Client: My target is an acylphosphatase from Bacillota: MERRKYLFKGRVQGVGFRFRCFSIANELKLTGFVKNEYDGSVSMEVQGEGMIIERMIEKLYQQPFIEIEQIHYHLLNIKENEKSFEIRY

My starting design is an antibody Fv: VH: QVQLQESGPGLVKPSQTLSLTCSFSGFSLSTSGNGVGWIRQPSGKGLEWLAHIASDDYKYYNPSLKSRLTISKDTSKNQVSLKITSVTAADTAVYFCAHMDGDEIIFDYWGQGTLVTVSS VL: DIQMTQSTSSLSASVGDRVTITCRASQSILSMLNWYQQKPGKAVKLLIYYASILQSGVPSRFSGSGSGTDYTLTISSLQQEDFATYFCQQTYGESLTFGQGTKLEIK

Computed backbone of the complex, before any changes:
Amino acid sequence: MERRKYLFKGRVQGVGFRFRCFSIANELKLTGFVKNEYDGSVSMEVQGEGMIIERMIEKLYQQPFIEIEQIHYHLLNIKENEKSFEIRY
Amino acid sequence: QVQLQESGPGLVKPSQTLSLTCSFSGFSLSTSGNGVGWIRQPSGKGLEWLAHIASDDYKYYNPSLKSRLTISKDTSKNQVSLKITSVTAADTAVYFCAHMDGDEIIFDYWGQGTLVTVSS
Amino acid sequence: DIQMTQSTSSLSASVGDRVTITCRASQSILSMLNWYQQKPGKAVKLLIYYASILQSGVPSRFSGSGSGTDYTLTISSLQQEDFATYFCQQTYGESLTFGQGTKLEIK
Repeated sequence: MERRKYLFKGRVQGVGFRFRCFSIANELKLTGFVKNEYDGSVSMEVQGEGMIIERMIEKLYQQPFIEIEQIHYHLLNIKENEKSFEIRY
Repeated sequence: QVQLQESGPGLVKPSQTLSLTCSFSGFSLSTSGNGVGWIRQPSGKGLEWLAHIASDDYKYYNPSLKSRLTISKDTSKNQVSLKITSVTAADTAVYFCAHMDGDEIIFDYWGQGTLVTVSS
Repeated sequence: DIQMTQSTSSLSASVGDRVTITCRASQSILSMLNWYQQKPGKAVKLLIYYASILQSGVPSRFSGSGSGTDYTLTISSLQQEDFATYFCQQTYGESLTFGQGTKLEIK
């Protein structure tokens, strides 16, 4: 169980990225949130088993219209009692 | 206030290139997140997405038709154009243009459509 | 390509009826599904996106539900203005395919 903060750069806004994150994370039973940033990037906090988080990232690379050019993450402290993955605005 | 209007030739002969223009108002393709798409409907049949273009000029095509389609925009004229090469009777349809919200991938405002008939 | 099937091509109902229109995808589409309404001589209207989110200005008698491959549009109490053709559309794949439509007619 770990929590990661991702930053995605590339063609990641205006391509349905946040809804795909939401759908994939909930299918995989991951928790957290995803948000568009003002500079055209997308940030995501995601919590679950590390192997399952990596599976989410693999699925995101396979989504149409999306082009992830740069991806960075660092670990965060676990957030207790988080029950869902959400889109933040 | 978002409005879109299609214009086209009405009648096109087989093997020719079909050219369509979408003129719009109430939004700008210079604004991020806006797009314009083309959808067609043969008489008595369903809807088929053809292509859409984003504000940054990035273009998306229906893979089954990609080799025949060209979409382009003229941001200063508030126009988007679609060309379909080598038309056949199967290309006879009502052609719609629509505003696209790229974040949700929705076509939230549509034109009334223009009929194009492919006939010898 | 992801095929979208609306198994009922036409459906008869009366004002006040509860109506359900179904849409099936050939594979899971993760709720990335829109519903549209088409009337002759009128612009096509978006009703619902992401399977269940009601577009602004759409009456609350419209609702959407479903997940995976099976999705429904429900009209809780049919009004005269709701007689139209309804299309689903998937946005998960590359081709943004529509169902073939369900025509809702006066009984």

How does it sit?

Consultant: The structures and outcomes here are all computational estimates, with nothing measured. Numbering runs sequentially along each chain. Binder residues carry VH or VL; all others are the target's.

CDR-H3 lies along the target's G14–G16 loop, with VH D103 salt-bridging R18. CDR-H2 meets loop residues R11, F65 and E67. VL covers the helix bearing F19, R20, F22 and S23, and reaches P64 and F65.

Client: Can you tell me whether VH D103E with VH I106S improves affinity?

Consultant: Yes, predicted affinity improves, so this variant becomes the reference, the design we build on and compare against. In CDR-H3, VH E103 keeps the aspartate's salt bridge to R18 and hydrogen bond to the G14 backbone. VH 106 has no stable target contact either way. The contacts don't explain the gain or show which replacement supplies it.

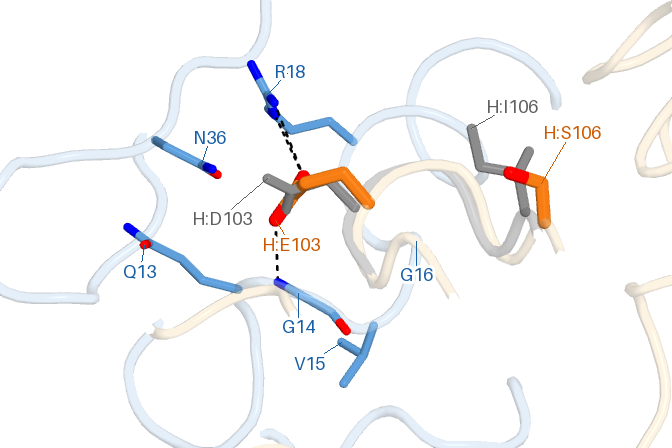
VH D103E and VH I106S, with old side chains gray, new ones orange, and target residues including G14 and R18 blue. Here and below, any dashes link polar atoms that lie close in one sampled model; the text follows the consensus of the predictions, so the two can differ.

Client: How does predicted affinity change with VL Y49R and VL G93Q?

Consultant: It holds steady, and the reference stays. The framework tyrosine only grazes F19, and arginine finds no lasting partner. In CDR-L3, glutamine skims P64 and F65 much as glycine does. Both positions appear peripheral.

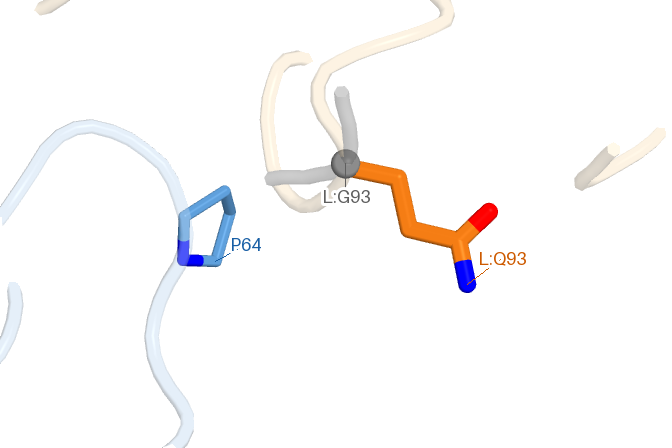
VL G93Q beside target P64.

Client: Would the binder bind better or worse after VH Y58K?

Consultant: Better, by prediction, and this becomes the reference. The CDR-H2 tyrosine rests against R11 and E67 and hydrogen-bonds to the latter. Lysine still lies against R11 but forms a salt bridge with E67. Pairing opposite charges probably explains the gain, even though the backbone bond from VH G102 to V15 is lost.

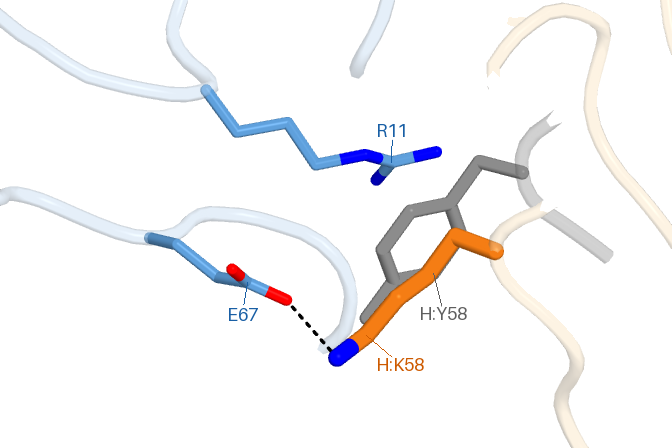
VH Y58K with target R11 and E67.

Client: Does the variant with VH S32I and VL M32F retain, exceed or fall short of the reference's binding?

Consultant: It exceeds it in the predictions, and both replacements carry forward. In CDR-L1, methionine contacts R20 and Q63, whereas phenylalanine spreads across F19, R20 and S23. The CDR-H1 isoleucine, like the serine, remains at the fringe near Q13. An aromatic ring covering the helix is a plausible cause, though neither replacement is tested alone.

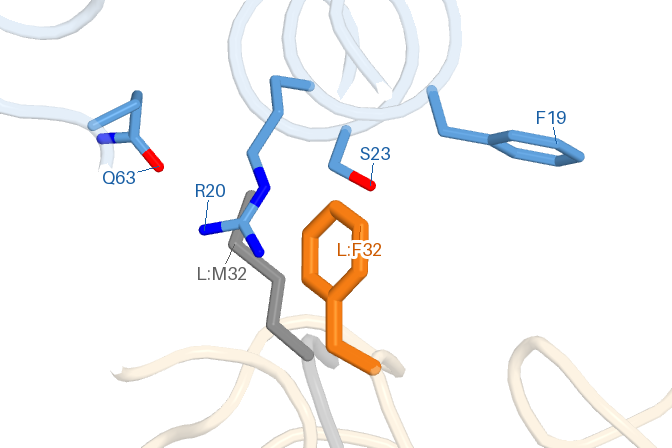
VL M32F among target F19, R20, S23 and Q63.

Client: Does the VH A54D variant show enhanced affinity over the reference?

Consultant: No, computed affinity is comparable, so alanine stays. This CDR-H2 position goes from brushing R11 to forming a salt bridge with it. VH D56 already pairs with that arginine, so a second acid may add too little to repay the cost of shedding its water.

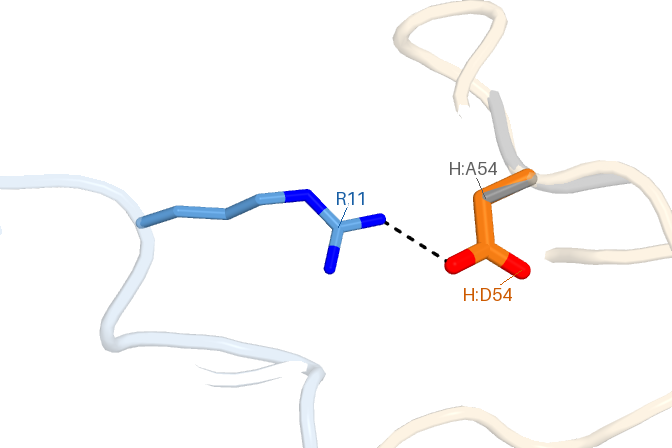
VH A54D beside target R11.

Client: Could you tell me whether VH G102L with VH E103D improves affinity?

Consultant: No, predicted affinity drops sharply, and neither is kept. Leucine preserves glycine's backbone bond to G16. Aspartate still pairs with R18 but loses the bond to the G14 backbone. The starting design makes that bond with aspartate, so shorter reach is unlikely to be the whole story; replacing the flexible glycine may also strain CDR-H3.

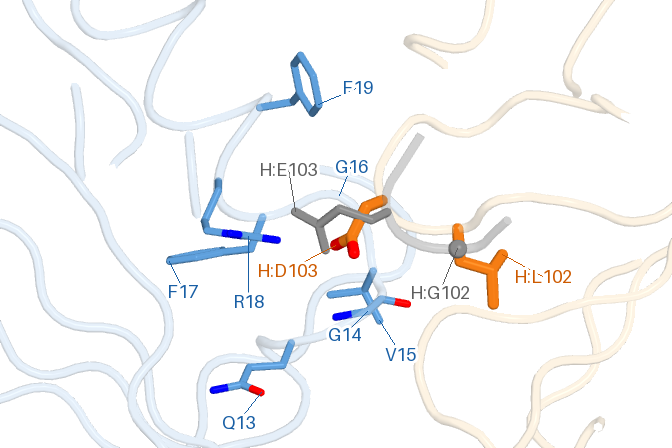
VH G102L and VH E103D along target Q13 through F19.

Client: What happens to predicted affinity with VH G102Y and VH E103L?

Consultant: It falls steeply, so the reference stands. Tyrosine keeps the G16 backbone bond and adds packing against V15 and F65. Leucine touches G14 but can neither hydrogen-bond through its side chain nor pair with R18. Extra nonpolar contact seems a poor substitute for those bonds, although losing glycine could contribute.

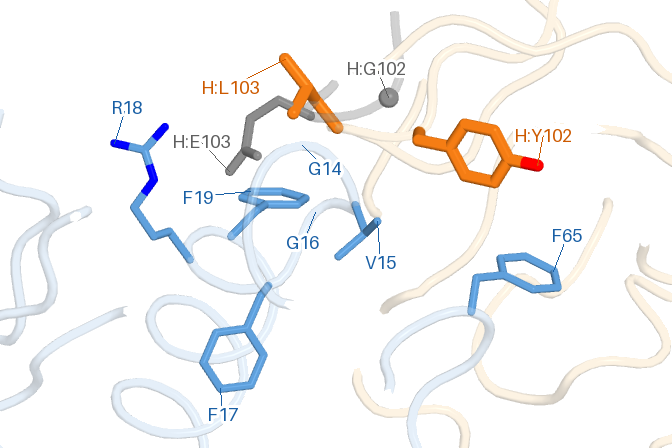
VH G102Y and VH E103L near target G14, V15, R18 and F65.

Client: Would binding be better or worse after VH H52F and VL Y49K?

Consultant: Neither; it is expected to be similar, and the reference is unchanged. In CDR-H2, phenylalanine sits against F65 just as histidine does, suggesting either ring serves. Lysine at VL 49, like arginine earlier, gives up a faint contact with F19 and gains no partner.

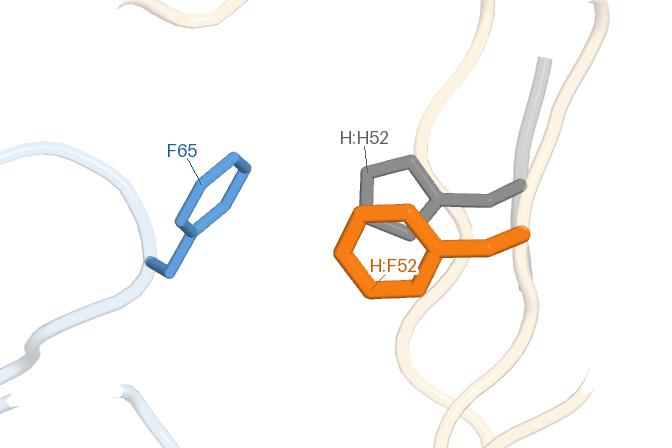
VH H52F beside target F65.

Client: Does the variant with VL Y50L and VL Y92V match, exceed or fall short of the reference?

Consultant: Its predicted binding falls short, and both tyrosines stay. In CDR-L2, VL Y50 lies against F19 and F22 and hydrogen-bonds to S23; leucine keeps only F19. In CDR-L3, valine loses the backbone hydrogen bond that VL Y92 makes to R20. Either replacement could loosen the hold on the helix.

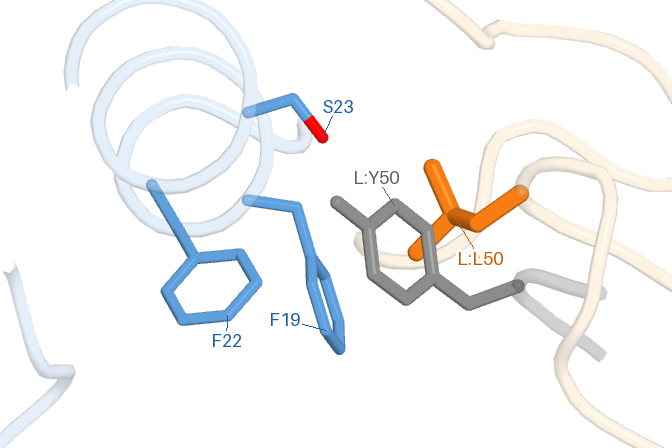
VL Y50L with target F19, F22 and S23.

Client: Do VH D56E and VH E103Q enhance affinity over the reference?

Consultant: No, modelled affinity is greatly diminished, and neither carries forward. Glutamate at VH 56 loses the R11 salt bridge despite keeping its charge, which suggests that length matters there. Neutral glutamine at VH 103 rests against G14 without the hydrogen bond or the R18 salt bridge. Both arginine pairings vanish together, so their costs can't be separated.

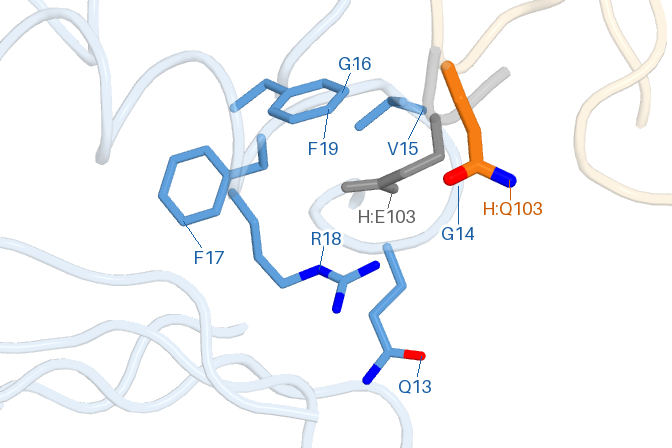
VH E103Q along target Q13 through F19.

Client: I'd like to know whether VL G93S improves affinity.

Consultant: No, predicted affinity is steady, so glycine remains. Serine makes only glancing contact with P64 and F65, as glycine and glutamine do. This side chain apparently has little to engage.

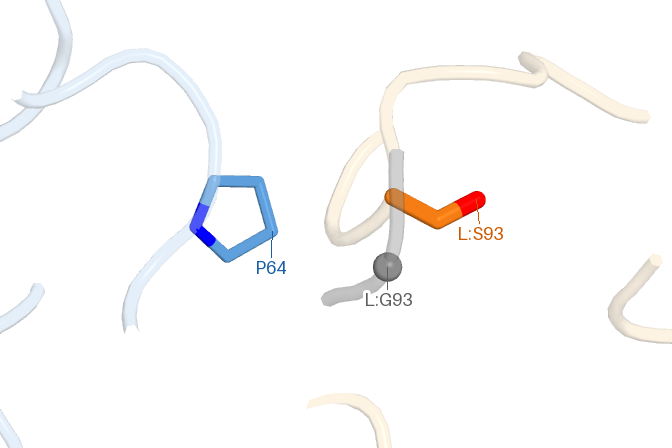
VL G93S beside target P64.

Client: Describe the change in predicted affinity from VH Y60W with VL L30S.

Consultant: It rises, giving a new reference. In CDR-H2, tyrosine hydrogen-bonds to R11 and contacts F65; tryptophan lies against both. In CDR-L1, serine gives up leucine's backbone bond to S23 and its contact with E27. Meanwhile VH G102 regains its backbone bond to V15. The broad indole may suit the flat arginine and phenylalanine groups, but the credit belongs to the pair.

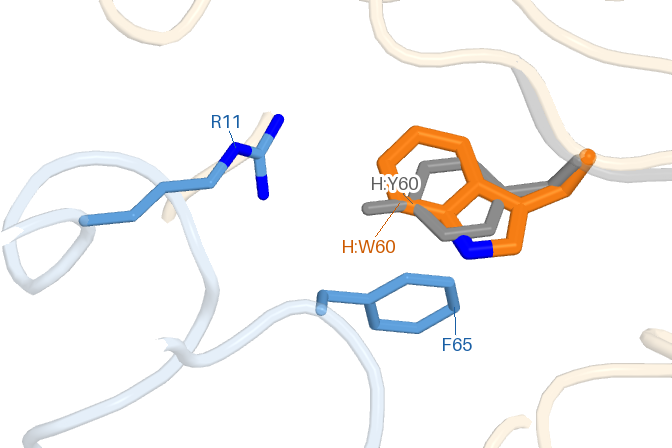
VH Y60W with target R11 and F65.

Client: With VH G33Y and VL S30D, does binding match, exceed or fall short of the reference's?

Consultant: It is predicted to fall far short, and neither is adopted. In CDR-H1, glycine scarcely meets G14, while tyrosine hydrogen-bonds to Q13 and N36. At VL 30, a serine grazing S23 becomes an aspartate close to the negative E27. Repulsion is one likely cost. The tyrosine may also disturb VH E103, which loses its packing against G14.

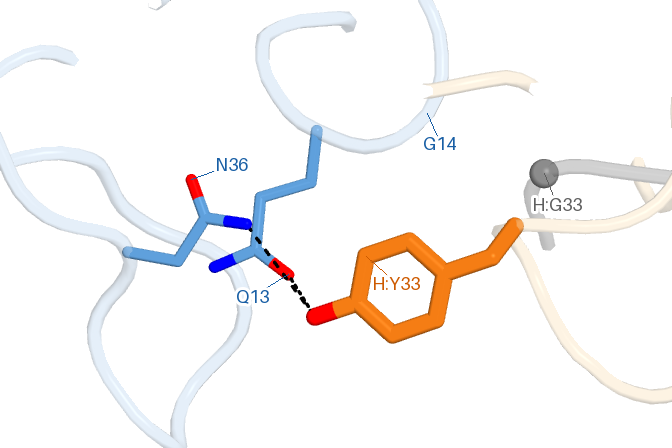
VH G33Y near target Q13, G14 and N36.

Client: Does the variant with VH E103L and VL G93E show enhanced affinity?

Consultant: No, computed affinity is much diminished, and the reference holds. Leucine contacts F19 and Y89 in place of glutamate's bonds to G14 and R18, and the salt bridge from VH K58 to E67 also disappears. VL 93 stays marginal near P64 and F65. Its tolerance of other side chains points toward VH 103 as the cause, though the new charge isn't tested alone.

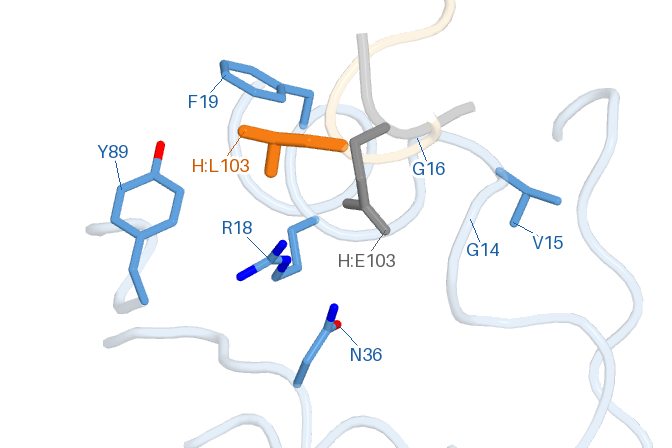
VH E103L among target G14, R18, F19 and Y89.

Client: Can you say whether VL T91D with VL Y92E improves affinity?

Consultant: No, predicted affinity drops a long way, so both are set aside. These CDR-L3 positions keep their backbone bonds to R20, and aspartate adds a salt bridge to it. Those contacts don't explain the loss. Clustering acids near VL E94, or removing the aromatic ring, might be costly.

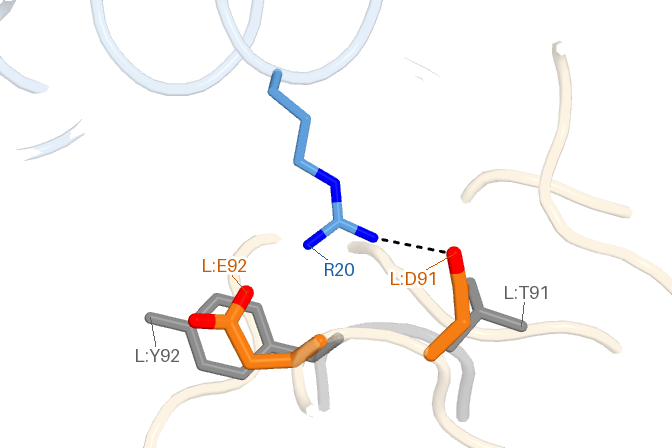
VL T91D and VL Y92E beside target R20.

Client: How does predicted affinity respond to VH E103D with VL T91Q?

Consultant: It falls heavily, leaving the reference in place. Aspartate keeps the R18 salt bridge but loses both the hydrogen bond and the packing at G14. Glutamine keeps threonine's backbone bond to R20 and adds another hydrogen bond there. Glutamate may span G14 and R18 more comfortably, although VL 91 could also be sensitive to replacement.

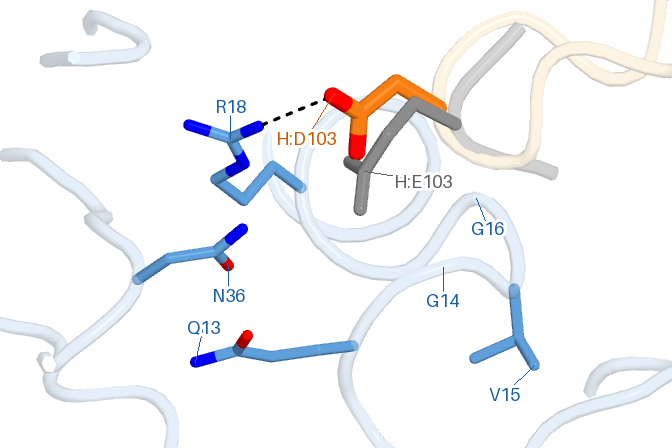
VH E103D near target G14, R18 and N36.

Client: Would the binder bind better or worse after VL Y50W and VL E94M?

Consultant: Worse, according to the predictions, and neither is retained. Tryptophan covers F19 and F22 as tyrosine does. In CDR-L3, methionine keeps glutamate's contact with P64 and adds F65. These local contacts offer no clear explanation, but VH G102 loses its V15 bond and VH I105 its G16 contact, so the fit may shift.

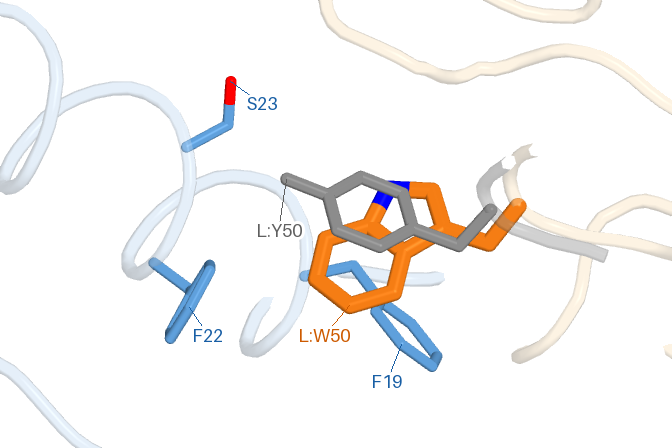
VL Y50W with target F19, F22 and S23.

Client: Which design comes out best overall?

Consultant: The one carrying VH S32I, Y58K, Y60W, D103E and I106S, together with VL L30S and M32F. It is predicted to bind far better than the start, and its interface is modelled with confidence.

Its sequence is: VH: QVQLQESGPGLVKPSQTLSLTCSFSGFSLSTIGNGVGWIRQPSGKGLEWLAHIASDDKKWYNPSLKSRLTISKDTSKNQVSLKITSVTAADTAVYFCAHMDGEEISFDYWGQGTLVTVSS VL: DIQMTQSTSSLSASVGDRVTITCRASQSISSFLNWYQQKPGKAVKLLIYYASILQSGVPSRFSGSGSGTDYTLTISSLQQEDFATYFCQQTYGESLTFGQGTKLEIK

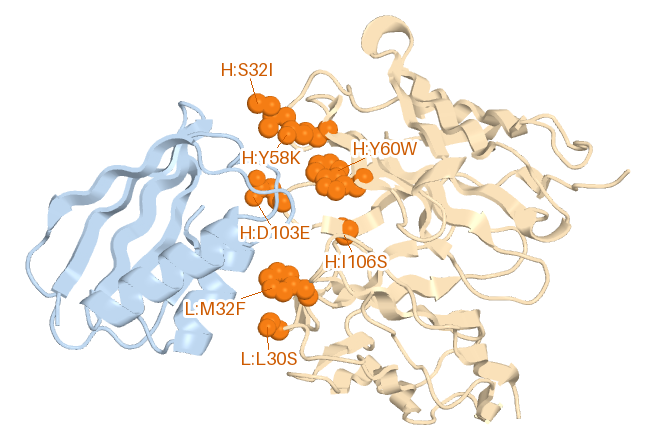
The whole final complex, with the target pale blue, the binder pale orange and side chains that differ from the start as orange spheres.

Client: What does this target want from a binder?

Consultant: The predictions favor well-placed charges: glutamate at VH 103 reaching R18 and the G14 backbone, aspartate at VH 56 for R11, and lysine at VH 58 for E67. Along V15 and G16, they favor keeping VH G102 for backbone bonding and VH I105 for nonpolar contact.

They also favor designs with aromatic cover: tryptophan at VH 60 over R11 and F65, and phenylalanine at VL 32 and tyrosine at VL 50 on the helix around F19, while the backbones of VL T91 and VL Y92 hold R20. VL 49 and VL 93 look comparatively tolerant.

The predictions discourage shortening or neutralizing VH E103, lengthening VH D56, swapping VL Y50 for leucine or tryptophan, adding bulk at VH G33 or VH G102, and placing acids near E27 or at VL 91 and VL 92. Most of these lessons come from paired replacements, so individual roles remain inferences. An added contact often brings no predicted gain, especially when the bonds to G14, R18 or R11 are lost along the way.